Target, an OmpA family protein from Reichenbachiella: MVTRFFYMLILLILPFQGIAQTEHIRKSIYFPGGQYYITPYQLETLREFLDSIPDLHHYSITIHSHTDNIGGVSYNQWLSQMRSTTTINELLNNNGILLEAIEQKDFGQFNPVYDNSTPQGRQMNRRVDIVFWPISL

Starting nanobody, numbered sequentially along the chain: QLQLQESGPGLVKPSETLSLTCTVSGGSVDLRIYSLGWIRQPPGKGLEWIGHIGLGERTNYEPSLENRVTISVDTSKNQFSLKLSSVTAADTAVYYCARADALTGRIHRGQGTLVTVSS

Backbone model:
């Protein structure tokens, strides 16, 4: 009698938790060639975006940084880290986000998101992707 | 003004650990702002990125070197270091330290120091 009651309660909880873990929010920041500062327009847009997320401290964050394929591999590795660093510093600035909640990967020119053979694709690869993952309760 | 100076032994025996220190003067090693790293140039070859250390002391290393390399920072001495273990003749190169300012884009490199791996 008691055992079956316990199993029914567990089953009612599990589907709810699974649904909450599948939602995420994305934001991307784009950079001119060789640049890693965030333009004033994108800073304003990023701050408005962050303000729109209720309970931001309830998210874990992944940051992936990229360059296009122009320039040396060594330089582009550093360039991608500089892009992620400027982005992370903005996230930490007055938003209640802890550095420990951020997972960072700097790809340089490797694992491109867009086609590096075209100018449009190269522009789109000069980017940082920010993904906000709801923390399960 | 800002200066980066590499120091360490110029001759290292095979299988031993290459250890270099970069001393920063006229600036800081604050990882909230700066990325600190090492590059090298083997004889007759181009520049090779070794790795860097940045925000939160998070490191990123050249994949082929990852198992042999350690970069660390000593903020009390305004220094950062490179350790490369189990060296071979292929590790003979001029080694440069560098500091990158993530906010302004400026990268400053030291003069470089030759390290020879030889019996």
């Amino acid at each position: 009698m008691v055992t079956r009651f316990f199993y029914m309660l567990i089953l009612l909880i599990l589907p709810f938790q699974g649904i909450a873990q599948t939602e995420h929010i994305r934001k991307s920041i784009y950079f001119p060639g060789g640049q890693y500062y965030i333009t004033p327009y994108q800073l304003e847009t990023l701050r408005e975006f962050l303000d729109s997320i209720p309970d931001l401290h309830h998210y874990s964050i992944t940051i992936h940084s990229h360059t296009d394929n122009i320039g040396g591999v060594s330089y582009n590795q550093w360039l991608s880290q500089m892009r992620s660093t400027t982005t992370i510093n903005e996230l930490l600035n007055n938003n209640g986000i802890l550095l420990e909640a951020i997972e960072q990967k700097d790809f340089g020119q490797f694992n491109p998101v867009y086609d590096n053979s075209t100018p449009q694709g190269r522009q789109m690869n000069r980017r940082v992707d920010i993904v906000f993952w709801p923390i399960s309760l | 003004q800002l200066q980066l100076q590499e120091s360490g032994p110029g001759l290292v025996k095979p299988s031993e650990t290459l250890s270099l220190t970069c001393t920063v003067s006229g600036g800081s090693v604050d990882l909230r702002i700066y990325s600190l790293g090492w590059i090298r140039q083997p004889p007759g070859k181009g520049l090779e990125w070794i790795g860097h250390i940045g925000l939160g002391e998070r490191t990123n290393y050249e994949p082929s070197l990852e198992n042999r390399v350690t970069i660390s920072v000593d903020t009390s001495k305004n220094q950062f270091s490179l350790k490369l273990s189990s060296v071979t003749a292929a590790d003979t190169a001029v080694y440069y330290c560098a500091r990158a300012d993530a906010l302004t884009g400026r990268i400053h490199r030291g003069q470089g120091t030759l390290v020879t791996v030889s019996s």

All structures and binding outcomes here were predicted by computer, not measured.

The model suggested that T104->M left affinity lower than in the starting design. In the binder's CDR3, T104 had only grazed target Y36. The methionine mutant could not be placed reliably, so the contacts did not explain why such a marginal position mattered.

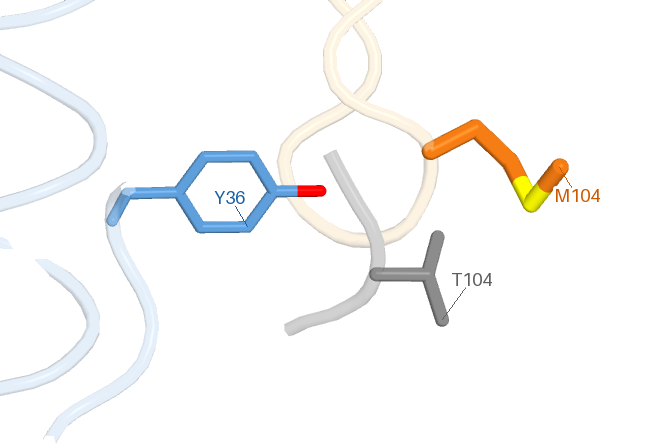
T104->M beside target Y36, with the old side chain gray, the new one orange and the target blue. Each close-up shows one of several predicted models, with close polar atoms joined by dashes; the description keeps to bonds found in a majority of the models.

I33->H/G56->R was predicted to give a far better binder, and this mutant became the parent. In CDR2, G56 had brushed target L99, whereas arginine packed against it and hydrogen-bonded to target Q104 and the I102 backbone. Its long stem and polar tip plausibly suited this mixed surface. In CDR1, position 33 went from no stable contact to a light touch on target N89. The pose also shifted, with binder S35 trading its hydrogen bond to target Q81 for one to W78. This mutant alone could not separate the two edits.

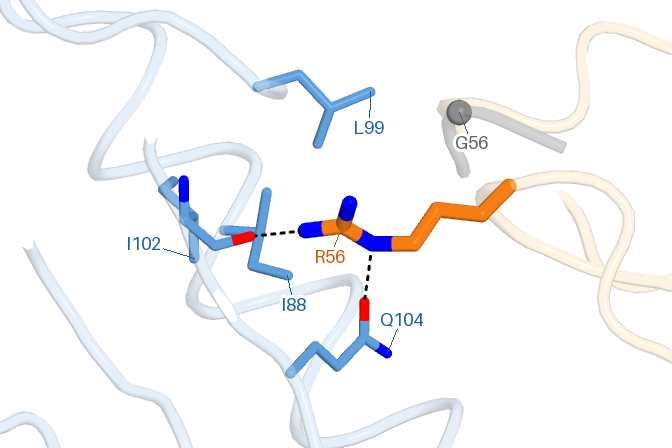
G56->R among target I88, L99, I102 and Q104.

Basically, R106->K left predicted binding about where it was, and the parent stayed. This CDR3 arginine had skimmed target Y36, and lysine hydrogen-bonded to the same tyrosine through its backbone. The two positive side chains appeared interchangeable.

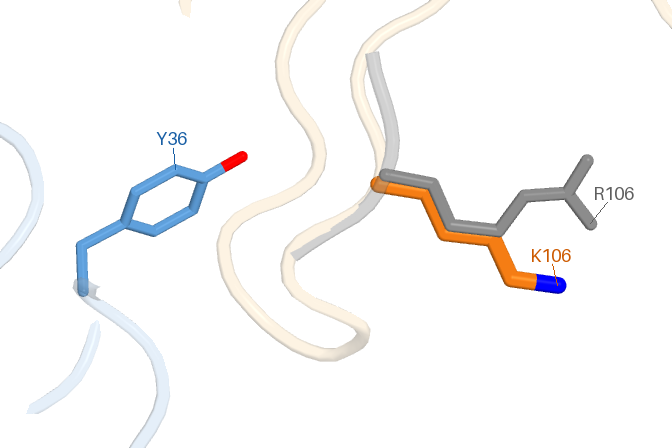
R106->K next to target Y36.

The model indicated that A100->M left affinity far below the parent's. The CDR3 alanine had rested against W78 and M82 on the target helix, and the mutant had no dependable pose. Methionine probably needed more room than those bulky neighbours allowed.

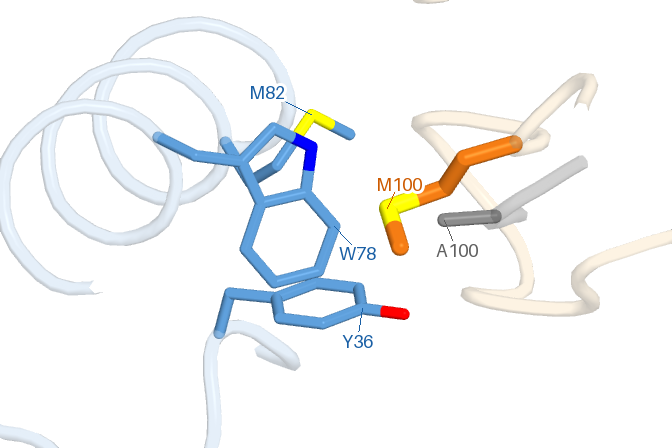
A100->M with target Y36, W78 and M82.

A100->G came out as a likely better binder in the prediction and was carried forward. Alanine's packing gave way to faint contact with target Y36, W78 and M82. Elsewhere, binder W49 gained packing on target Y75, and binder A102 exchanged a backbone hydrogen bond to target T86 for packing. The backbone bond to target Y36 passed from binder G105 to R106. Removing the methyl group may have let CDR3 settle more comfortably against the helix.

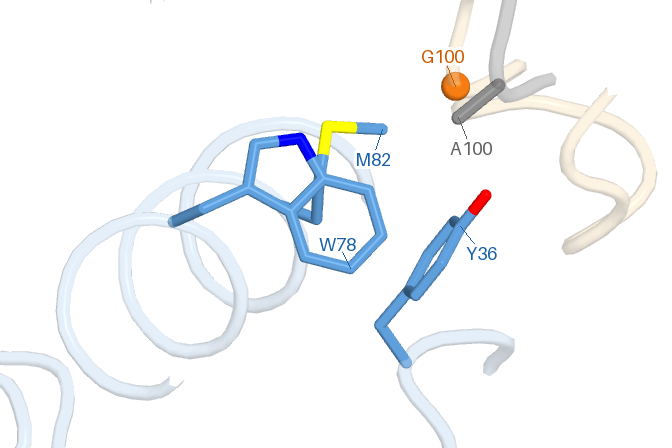
A100->G with target Y36, W78 and M82.

In short, N60->S pushed predicted binding sharply downward. N60 in CDR2 had lain against target Q77, and with serine the model found no convincing complex. Serine may have been too short to keep that contact, though this alone hardly explained so large a drop.

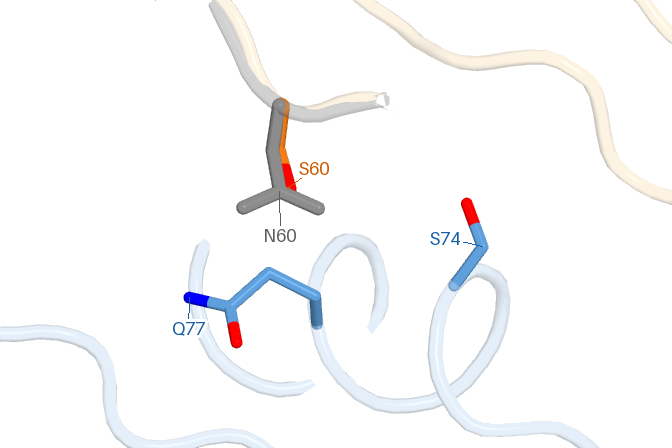
N60->S laid onto the parent's pose, near target S74 and Q77.

The model suggested that H52->V/I107->W left affinity much lower than before. H52 in CDR2 had packed against target Q77 and W78 and hydrogen-bonded to Q81, while I107 in CDR3 had leaned on target Y36 and W78. No reliable pose emerged. Valine's side chain could not supply the hydrogen bond, and tryptophan may have crowded the aromatic rings, but either edit could have been responsible.

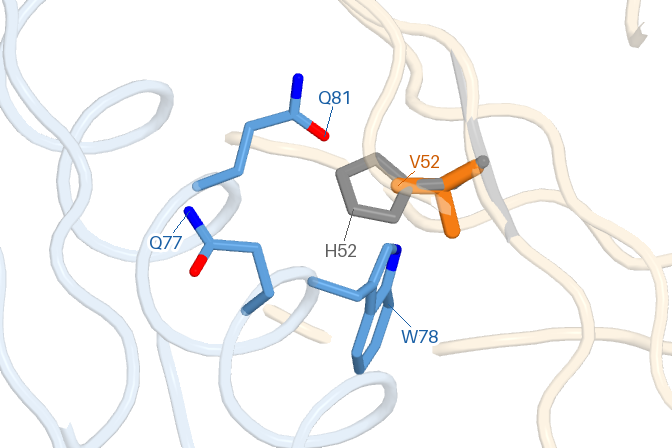
H52->V laid onto the parent's pose, with target Q77, W78 and Q81.

For I107->D, the prediction was a better binder, and it became the parent. Aspartate kept isoleucine's packing against target Y36 and W78 and added a hydrogen bond to Y36. Binder A102 also recovered its backbone bond to target T86. A compact carboxylate probably suited this spot because tyrosine offers a hydroxyl as well as a ring.

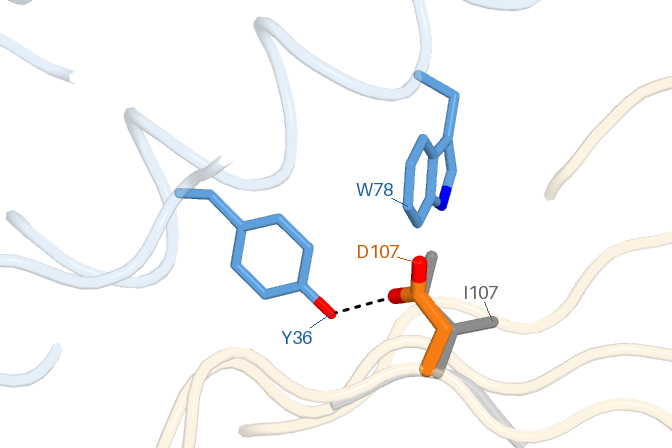
I107->D beside target Y36 and W78.

Basically, G54->S moved modelled binding downward. The CDR2 glycine had scarcely met target Q81. Serine packed against it, but binder S35 lost its hydrogen bond to Q81, which had reappeared in the parent. The added side chain may have disturbed a more useful interaction than it created.

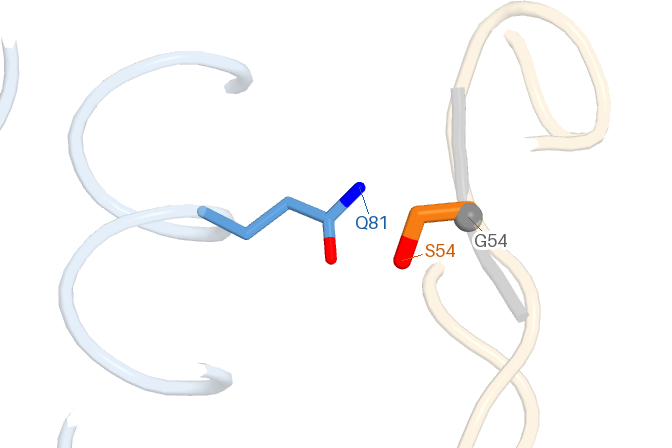
G54->S next to target Q81.

According to the model, R32->V left affinity roughly unchanged, so the parent kept its arginine. Valine preserved this CDR1 position's backbone hydrogen bond to target N89 but gave up packing on L92, while binder L103 gained packing on target N89. The long side chain seemed dispensable, perhaps because the hydrogen bond did not depend on it.

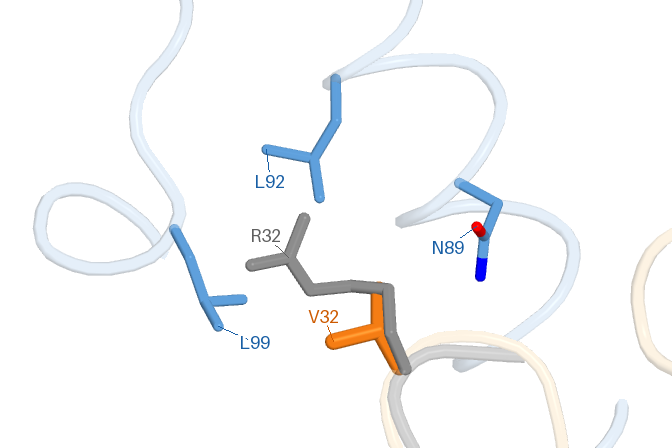
R32->V with target N89, L92 and L99.

S35->D was predicted to make a far worse binder. S35 in CDR1 had hydrogen-bonded to target W78 and Q81 and sat against M82, and the mutant could not be positioned with confidence. A small neutral hydroxyl probably fitted where a larger, charged group was costly to bury.

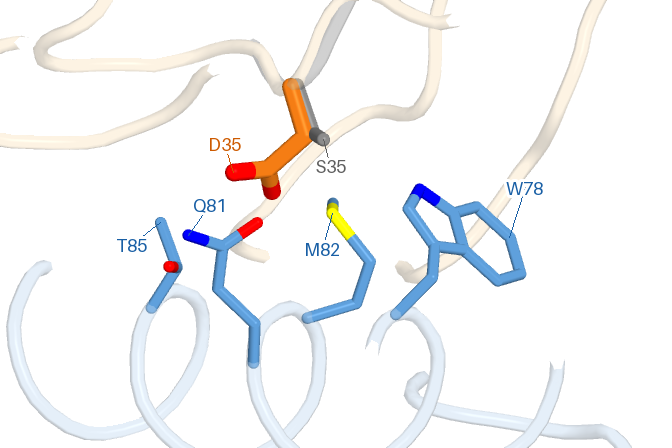
S35->D laid onto the parent's pose, among target W78, Q81, M82 and T85.

In effect, R56->G drove computed binding steeply downward. Arginine had packed against target L99 and hydrogen-bonded to Q104 and the backbones of L99 and I102. Glycine retained only a glancing contact with L99, and the bonds from binder S35 to target W78 and binder A102 to target T86 also disappeared. Because binder H33 remained, this reversion showed that R56 mattered in its own right.

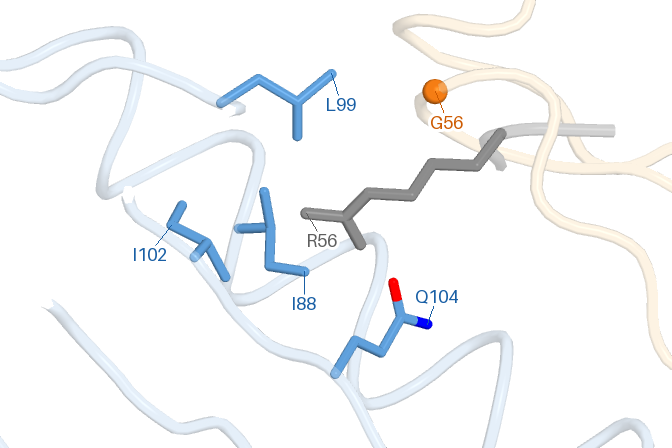
R56->G among target I88, L99, I102 and Q104.

The model suggested that D101->I left affinity far lower than the parent's. D101 in CDR3 had hydrogen-bonded to target Y36 through its backbone, and the mutant yielded no trustworthy pose. That contact did not explain a need for aspartate, whose side chain may instead have helped shape the loop.

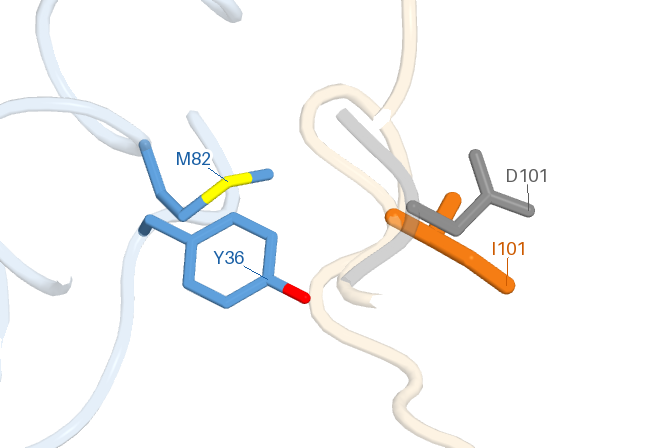
D101->I laid onto the parent's pose, near target Y36 and M82.

For S35->T/R56->Y, the forecast was a much worse binder. With no credible pose, neither the S35 contacts with target W78, Q81 and M82 nor the R56 contacts with target L99, I102 and Q104 could be followed. Threonine's extra methyl may have crowded the helix, and tyrosine lacked arginine's array of hydrogen-bond donors. Neither edit was tested alone.

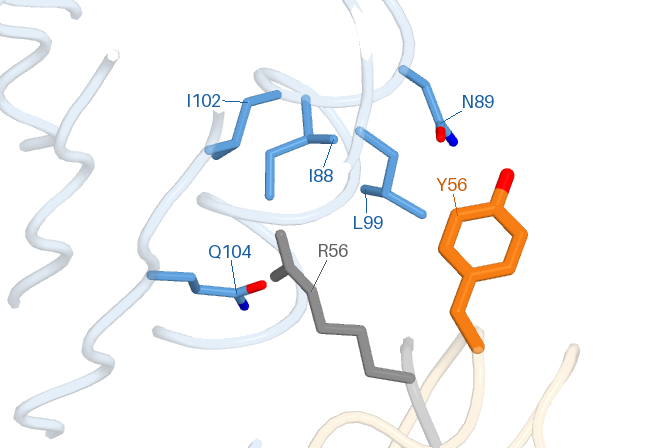
R56->Y with target I88, N89, L99, I102 and Q104.

Basically, R56->G/N60->S pushed predicted binding far downward. Glycine again lost the hydrogen bonds to target L99, I102 and Q104, and serine made no lasting contact where asparagine had met target Q77. Bonds from binder H33 to target N89 and binder S35 to target W78 went too. Each edit had already been strongly unfavorable on its own.

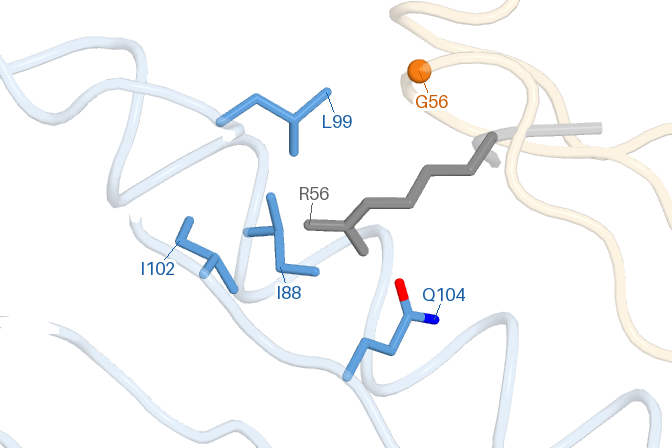
R56->G from the double mutant, with target I88, L99, I102 and Q104.

The model indicated that N60->Q left affinity lower than before. Glutamine still packed against target Q77, but binder S35 lost its bond to target Q81 and binder D107 its packing on target Y36. The longer amide may have nudged the interface out of register. Taken with the serine mutant, this suggested that position 60 was sensitive to length in both directions.

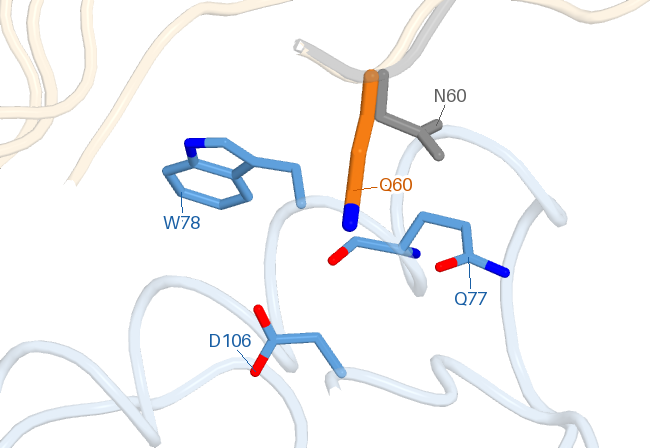
N60->Q near target Q77, W78 and D106.

The best design carried I33->H/G56->R/A100->G/I107->D. It had a confidently modelled interface and was predicted to bind far better than the start.

Final sequence: QLQLQESGPGLVKPSETLSLTCTVSGGSVDLRHYSLGWIRQPPGKGLEWIGHIGLRERTNYEPSLENRVTISVDTSKNQFSLKLSSVTAADTAVYYCARGDALTGRDHRGQGTLVTVSS

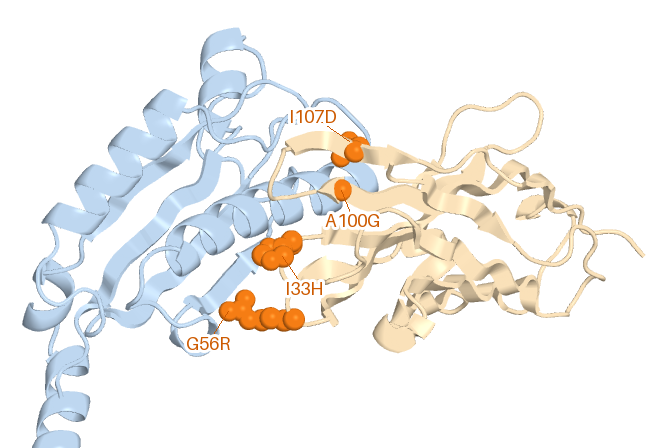
The final complex, with the target pale blue, the binder pale orange and the side chains that differ from the start as orange spheres.

The predictions favored a binder that fitted closely along the target helix around W78, Q81 and M82 while reaching both the Y36 loop and the L99, I102 and Q104 patch. At that patch, they preferred arginine at binder position 56, able to pack and donate hydrogen bonds at once. Against the helix, they favored small binder residues, with serine at 35 and glycine at 54 and 100, along with asparagine at 60. Near target Y36, aspartate outperformed isoleucine at binder position 107. Binder W49, H52, L55 and R58 also carried the interface, although none was varied alone, and positions 32 and 106 each tolerated the substitution tried.

The predictions argued against adding bulk at binder positions 54 or 100, placing a negative charge at 35, shortening or lengthening N60, and removing R56. They also disfavored the hydrophobic replacements tried at binder D101 and T104, even though those side chains had little direct contact with the target.